A binder at this site faces a mixed chemical problem: it must cover exposed aromatic and aliphatic side chains while accommodating the charges and backbone polar groups scattered among them. The target is a head-tail adaptor protein from an unclassified Leifsonia, possibly just one domain of it, and the binder is an antibody Fv. All structures and binding effects here are computed from modelled interfaces, not measured.

Target sequence: MDATWLRSPEEPTWDRGGQTVYRVRLWARPPEPYTGWNLDDWEVTATAVTEVIAWAEQEAARLRGGRCEVFVQATDHGTLRDGTLAEQVHHIRVYGEPADTAATETVLTFRTE

Starting binder: VH: EVQLVESGGGLVQPGGSLRLSCAASGLTFDLYNMRWVRQAPGKGLEWVSLINYQGDTYYADSVKGRFIISRHNSKNILYLQMNSLRAEDTAVYFCARVGNYFTFDVWGQGTAVTVSA VL: DIQLTQSPSFLSASVGDRVTITCRASQGIDDDLAWYQQKPGRAPKLLIYAADNLASGVPSRFSGSGSGTVFTLTISSLQPEDFATYYCQQDYKGPVTFGQGTKLEIK

Computed backbone of the complex, before any changes:
Amino acid sequence: MDATWLRSPEEPTWDRGGQTVYRVRLWARPPEPYTGWNLDDWEVTATAVTEVIAWAEQEAARLRGGRCEVFVQATDHGTLRDGTLAEQVHHIRVYGEPADTAATETVLTFRTE
Amino acid sequence: EVQLVESGGGLVQPGGSLRLSCAASGLTFDLYNMRWVRQAPGKGLEWVSLINYQGDTYYADSVKGRFIISRHNSKNILYLQMNSLRAEDTAVYFCARVGNYFTFDVWGQGTAVTVSA
Amino acid sequence: DIQLTQSPSFLSASVGDRVTITCRASQGIDDDLAWYQQKPGRAPKLLIYAADNLASGVPSRFSGSGSGTVFTLTISSLQPEDFATYYCQQDYKGPVTFGQGTKLEIK
Repeated sequence: MDATWLRSPEEPTWDRGGQTVYRVRLWARPPEPYTGWNLDDWEVTATAVTEVIAWAEQEAARLRGGRCEVFVQATDHGTLRDGTLAEQVHHIRVYGEPADTAATETVLTFRTE
Repeated sequence: EVQLVESGGGLVQPGGSLRLSCAASGLTFDLYNMRWVRQAPGKGLEWVSLINYQGDTYYADSVKGRFIISRHNSKNILYLQMNSLRAEDTAVYFCARVGNYFTFDVWGQGTAVTVSA
Repeated sequence: DIQLTQSPSFLSASVGDRVTITCRASQGIDDDLAWYQQKPGRAPKLLIYAADNLASGVPSRFSGSGSGTVFTLTISSLQPEDFATYYCQQDYKGPVTFGQGTKLEIK
């Protein structure tokens, strides 16, 4: 982990509102004789990511071999093939890892100029 | 919203074959384990088959060797190939998504299969 | 395989009644039991998961209890839309099995 103090930061767009939308994935082990993982998705709206993480860990603890991932939902605009403007939704992982780990990368994306 | 829609049911003679389809929408299909469940007329529910998101397959003893579950993840379609059909396979067939408590949290409306001479 | 036996198989009741349905497992299944409601010509709908947790969108008059081998589904004040067949289901150990069903009819 590297941290850099910003003496004169560039001015990004800041969200100062109360509620943010998160996606939470909960992973569980299936019963014998089955293998692999089972997952379930949740949409969670909260004022702080720490609340979402606490809830996600609590829910995972109730599951067989439970694991969780937390994503922040980010929205931008894109152009469809027909040229119309469309809203695009992205999910940025901010906590946890995929339980199966196969072919999965942790991507940390920050706003860049 | 998540939706599952079955198709491909019909009337077939004993020994025949039929392929059921389950079209999924409103979910990231390739991350979910999927199941087939059937219900004979006037009877209860019976699990038929499971495919996990990695492609491993499992079958009830009553259909093992005759039925083949598969999935086409890019098309969001679950399949059930039914071969060597018997009268006791007559049922409404449902596809269902498996939730974390290994419950069937989303069901299709079912497709009817009748096996008679 | 784990067998689930429901009692009663048939139940006749009036709107406003309190109704209880029992599911018994042939061996211990911890709290790995679900309840489903099925109306004629329709797919089952999940009501209760993990023995006592209410599924999203299910009215609070439904509740579940039990652990180990004996489980109950309770409807605290029966409504007209509650006339249906109810199934319990376990996946504590494969294969998945269902109870034989309890048909709830209007009196």

Binder residues carry H: or L: for the heavy or light chain, numbered sequentially along each chain rather than by an antibody scheme. Unprefixed residues belong to the target. The site comprises a loop from Pro30 to Trp37, the flanking strands, and patches around Leu63 and Asp100. Each step modifies the incumbent, the best design so far, and is compared with it.

Problem 1. H:Phe102, in CDR-H3, rests against Ala28, Arg29, Pro30, Pro31 and Asn38. Hypothetically, would tryptophan in its place make predicted binding worse or better?

Solution. Neither, so the starting design remains the incumbent. The indole keeps most of these contacts and hydrogen-bonds to the Arg29 backbone, but leaves Ala28, while H:Tyr53 loses its packing against Asp100. The gains and losses may cancel.

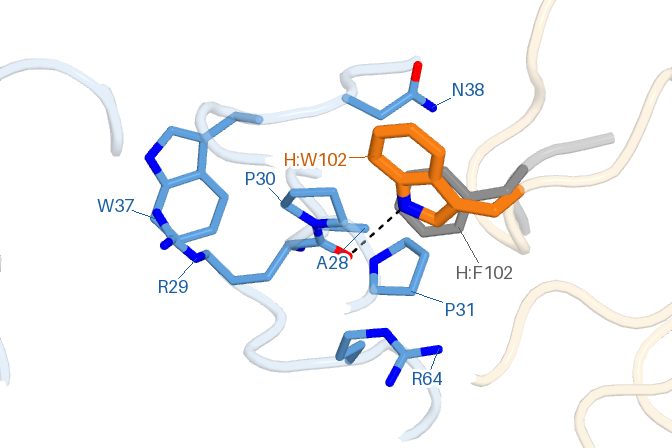
Tryptophan in place of H:Phe102 near Arg29, Pro30, Pro31 and Asn38, with the old side chain gray, the new one orange and target residues blue. Each close-up shows one of several predicted models, with close polar atoms joined by dashes; the text follows the consensus of the predictions, so the two can differ.

Problem 2. H:Gln54, in CDR-H2, only grazes Gly36. Is threonine in its place likely to make the binder stickier?

Solution. No, predicted binding is about unchanged, and the incumbent stays. Threonine just brushes Asp100. Neighboring H:Tyr53 gains contacts with Gly36 and the Trp37 backbone, while H:Phe102 leaves Ala28. Position H:54 seems too peripheral for this exchange of polar residues to matter.

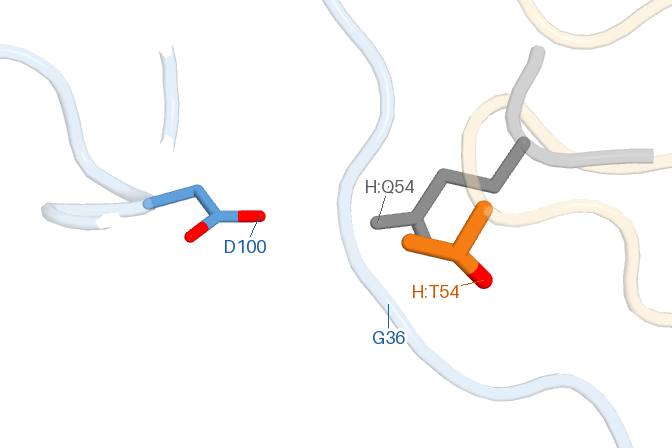
Threonine in place of H:Gln54, with Gly36 and Asp100.

Problem 3. H:Gly99, in CDR-H3, hydrogen-bonds to Asn38 through its backbone. What is methionine in its place likely to do to binding?

Solution. Likely nothing, and the mutation is dropped. Methionine lies against Asp40, but the backbone bond disappears, as does the bond from H:Asn100 to Asn38. Contacts around Tyr34 also reshuffle. The added packing probably just offsets what is lost.

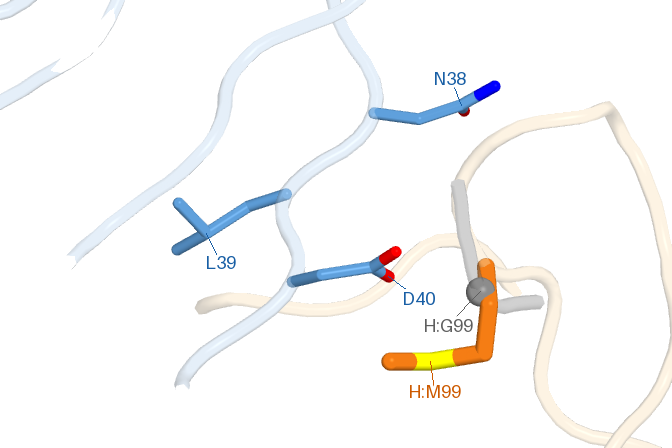
Methionine in place of H:Gly99, with Asn38, Leu39 and Asp40.

Problem 4. H:Asn100, in CDR-H3, hydrogen-bonds to Asn38 and the backbones of Leu26, Leu39 and Asp40, and touches Leu63. How does a variant with methionine in its place fare against the incumbent?

Solution. It is predicted to fare better and becomes the incumbent. Methionine gives up those bonds but nestles among Leu26, Trp27, Ala28, Asn38, Leu39, Asp40 and Leu63. Nearby, H:Leu31 reaches Arg25 and Asp41, and H:Tyr32 bonds to Asp40. This largely nonpolar patch probably rewards hydrophobic burial more than an amide, which must shed water to make its hydrogen bonds.

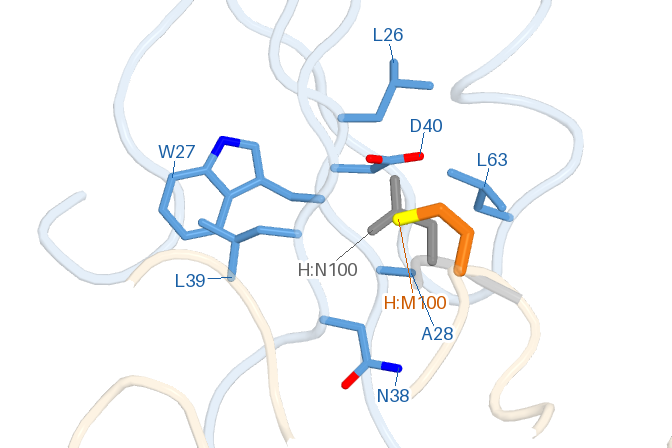
Methionine in place of H:Asn100, among Leu26, Trp27, Ala28, Leu39 and Leu63.

Problem 5. H:Leu50, in CDR-H2, leans on Tyr34. Is a variant with alanine in its place expected to outperform the incumbent?

Solution. No, it is predicted to underperform, so leucine stays. Alanine hardly reaches Tyr34, and contacts from H:Leu31 to Asp41 and H:Met100 to Asn38 lapse. A lone methyl group is probably too short to support the aromatic ring.

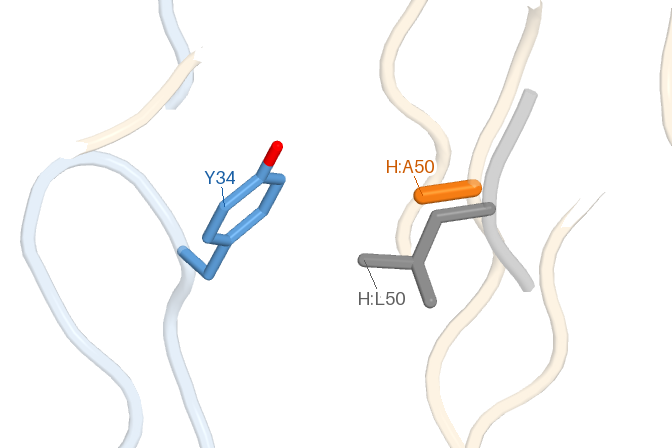
Alanine in place of H:Leu50, with Tyr34.

Problem 6. H:Tyr53, in CDR-H2, lies against Trp37, Leu39 and Asp100 and hydrogen-bonds to Asp100. A quick check on isoleucine in its place: gain, loss or wash?

Solution. A predicted loss, so tyrosine stays. Isoleucine keeps only a glancing contact with Trp37, and H:Leu31 leaves Arg25. Hydrophobicity alone seems insufficient here: the shorter, branched side chain offers neither the ring's reach nor a hydroxyl for the carboxylate.

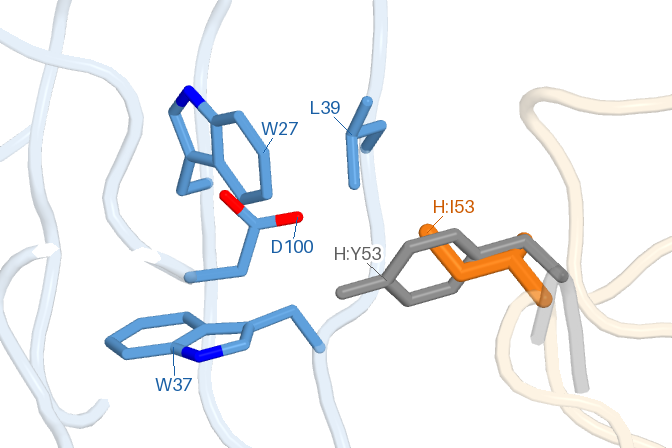
Isoleucine in place of H:Tyr53, with Trp37, Leu39 and Asp100.

Problem 7. H:Met100 fills the patch around Leu26, Leu39 and Leu63, while H:Asp105, also in CDR-H3, has no lasting target contact. Would valine in place of H:Met100, with asparagine in place of H:Asp105, make predicted binding worse or better?

Solution. Neither, and the incumbent stands. Valine keeps most of the packing, apart from Asn38, and its backbone bonds to Asp40, which the new asparagine skims. H:Leu31 and H:Tyr32 lose the contacts gained in step 4. A smaller hydrophobe may serve at H:100, although removing a negative charge near Asp40 could mask a cost.

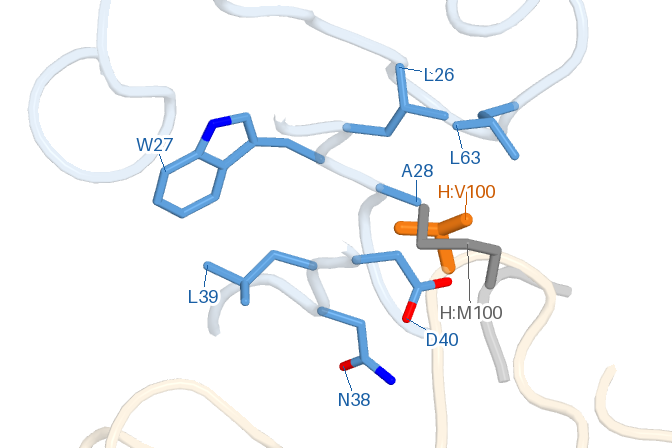
Valine in place of H:Met100, with Leu26, Trp27, Leu39, Asp40 and Leu63.

Problem 8. H:Asn52, in CDR-H2, hydrogen-bonds to the Thr35 backbone. Is phenylalanine in its place likely to make the binder stickier?

Solution. Yes, likely stickier, and this variant becomes the incumbent. The ring settles against Pro30 and Tyr34, H:Phe102 also meets Tyr34, and the L:Asp91 backbone bonds to Arg64. Hydrogen bonds to Thr35 are lost from both H:52 and H:Tyr58. Proline and tyrosine offer good surfaces for an aromatic ring, and that packing plausibly outweighs polar bonds that water can replace.

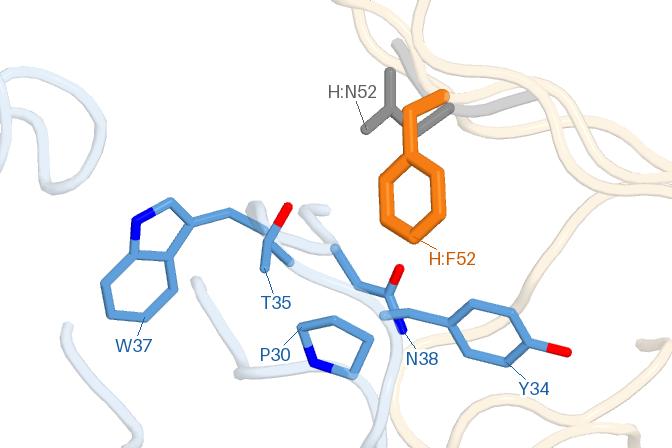
Phenylalanine in place of H:Asn52, with Pro30, Tyr34 and Thr35.

Problem 9. H:Phe102 now contacts Pro30, Pro31, Tyr34 and Asn38. What is tyrosine in its place likely to do to binding?

Solution. Likely diminish it, so phenylalanine stays. Tyrosine bonds to the backbones of Ala28 and Asn38 and adds packing against Ala28 and Arg29, but loses Tyr34. Burying the hydroxyl may be costly, or may draw the ring out of the new aromatic cluster. Tryptophan was tolerated before that cluster formed, so size alone is an unlikely explanation.

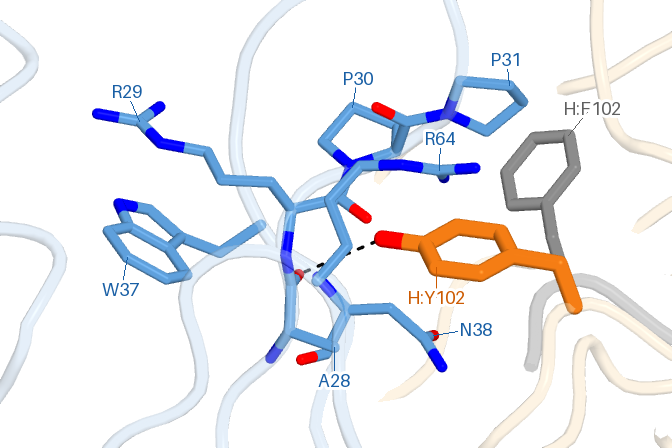
Tyrosine in place of H:Phe102, with Ala28, Arg29, Pro30, Pro31 and Asn38.

Problem 10. H:Asn33, in CDR-H1, hydrogen-bonds to Asn38 and the Trp37 backbone, while H:Val98, in CDR-H3, lightly touches Asn38. How does a variant with arginine in place of H:Asn33 and serine in place of H:Val98 fare?

Solution. It is predicted to fare far worse, and both mutations are dropped. The model cannot place the binder reliably, so there are no new contacts to interpret. A long, charged arginine might disrupt the close fit at Asn38, but serine could also unsettle CDR-H3. Neither is tested alone.

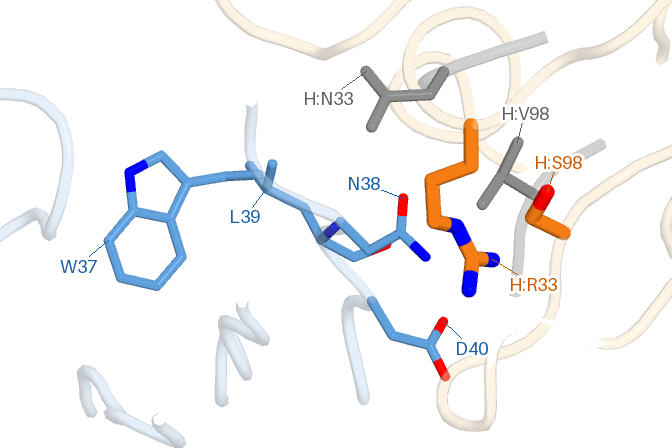
Arginine in place of H:Asn33 and serine in place of H:Val98, with Trp37 and Asn38.

Problem 11. H:Asp30, in CDR-H1, makes no consistent contact with the target. Is a variant with serine in its place expected to outperform the incumbent?

Solution. No, they perform alike in the prediction, and the incumbent is kept. Serine also stays clear of the target, though H:Tyr32 loses its packing against Asp40. This charge appears to matter little by itself.

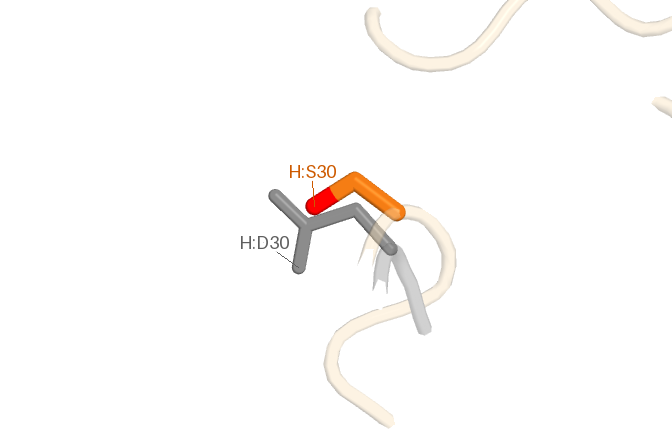
Serine in place of H:Asp30, with no target residue close enough to draw.

Problem 12. H:Leu31, in CDR-H1, touches Arg25 and Leu39, and H:Tyr53 still spans Trp37, Leu39 and Asp100. Glycine in place of H:Leu31, with phenylalanine in place of H:Tyr53: gain, loss or wash?

Solution. A predicted loss, and neither is kept. Glycine only skims Trp27 and Leu39, while phenylalanine grazes Asp100 without a hydroxyl to bond to it. H:Tyr32 shifts from Asp40 to Asp41, and H:Met100 trades Trp27 for Trp42. Uncovering Leu39 and losing the Asp100 bond are both plausible costs, which this pair cannot separate.

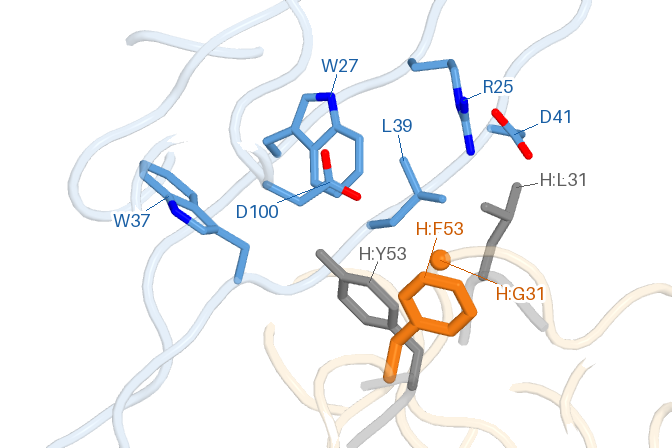
Glycine in place of H:Leu31 and phenylalanine in place of H:Tyr53, with Arg25, Trp37, Leu39 and Asp100.

Problem 13. L:Asn53, in CDR-L2, hydrogen-bonds to Arg62, and L:Gly94, in CDR-L3, pairs backbone to backbone with Glu32. Would aspartate in place of L:Asn53, with tyrosine in place of L:Gly94, make predicted binding worse or better?

Solution. Far worse, so the incumbent stays. Aspartate forms a salt bridge with Arg62, and tyrosine meets Pro33 and Tyr34. However, the Glu32 bond goes, and H:Met100 loses Trp27 and Ala28. Replacing glycine may distort the loop and shift the binder, but the contacts do not fully explain so large a drop or single out either mutation.

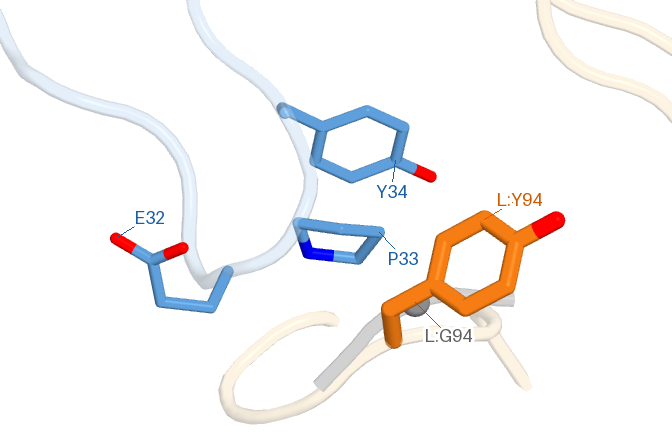
Tyrosine in place of L:Gly94, with Glu32, Pro33 and Tyr34.

Problem 14. L:Asp32, in CDR-L1, forms a salt bridge with Arg64. Is glycine in its place likely to make the binder stickier?

Solution. No, predicted binding is about unchanged, and aspartate is retained. Glycine loses the bridge and makes no stable contact instead. The ion pair probably earns little, since water can solvate both charges well.

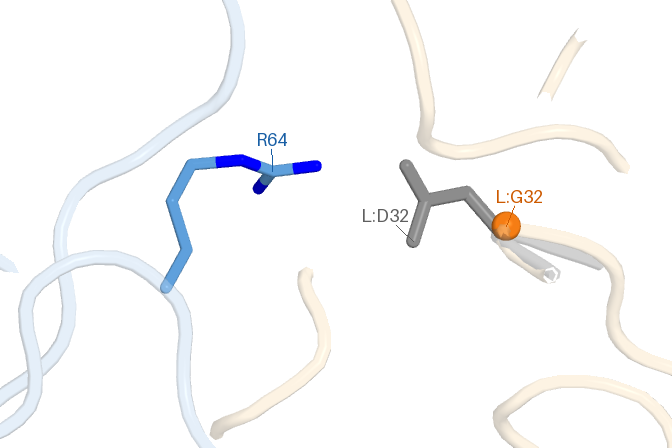
Glycine in place of L:Asp32, with Arg64.

Problem 15. In CDR-H1, H:Asp30 stays clear of the target, while H:Tyr32 rests against Asp40 and hydrogen-bonds to it. What is serine in place of both likely to do to binding?

Solution. Likely enhance it, and this variant becomes the incumbent. Neither serine holds a target contact, and H:Tyr53 loses Trp37, so the contacts do not explain the gain. The H:30 mutation alone was neutral in step 11, which points to H:Ser32, by itself or in combination. Perhaps the smaller side chain leaves Asp40 better solvated.

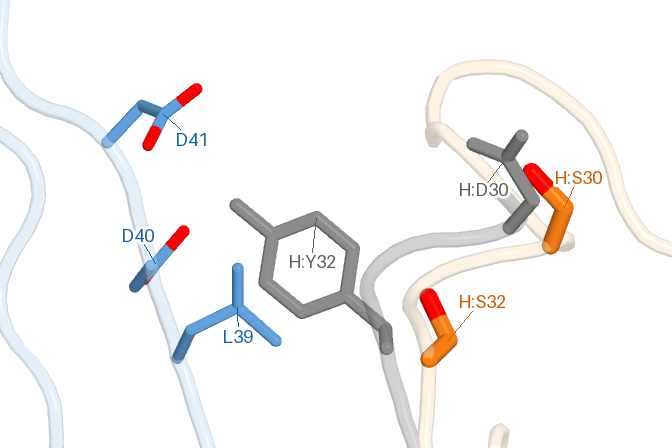
Serine in place of H:Asp30 and H:Tyr32, with Leu39, Asp40 and Asp41.

The best design overall carries H:Ser30, H:Ser32, H:Phe52 and H:Met100. It is predicted to bind far better than the start, with moderate confidence in the modelled interface.

Final binder: VH: EVQLVESGGGLVQPGGSLRLSCAASGLTFSLSNMRWVRQAPGKGLEWVSLIFYQGDTYYADSVKGRFIISRHNSKNILYLQMNSLRAEDTAVYFCARVGMYFTFDVWGQGTAVTVSA VL: DIQLTQSPSFLSASVGDRVTITCRASQGIDDDLAWYQQKPGRAPKLLIYAADNLASGVPSRFSGSGSGTVFTLTISSLQPEDFATYYCQQDYKGPVTFGQGTKLEIK

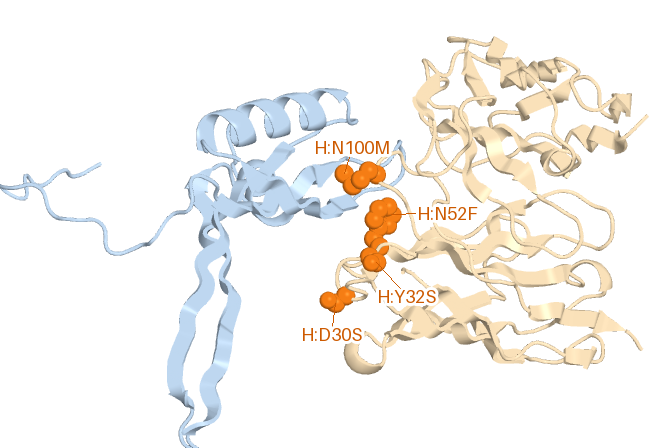
The whole final complex, with the target pale blue, the binder pale orange and side chains that differ from the start as orange spheres.

For this target, the predictions favor nonpolar packing in two places. The patch around Leu26, Trp27, Leu39 and Leu63 suits a hydrophobe at H:100, with methionine the best supported. The Pro30, Pro31 and Tyr34 surface suits phenylalanines at H:52 and H:102, backed by leucine at H:50. Tyrosine at H:53 is favored for spanning Leu39 and Asp100, and small polar residues suit H:30 and H:32. H:Leu31, H:Asn33, H:Val98, L:Asn53 and L:Gly94 are prudent to keep, though the evidence comes only from paired mutations.

The predictions discourage shortening H:50, removing the ring at H:53 and adding a hydroxyl at H:102. They also caution against pursuing polar contacts for their own sake: the Arg64 salt bridge appears dispensable, and every accepted step gives up hydrogen bonding.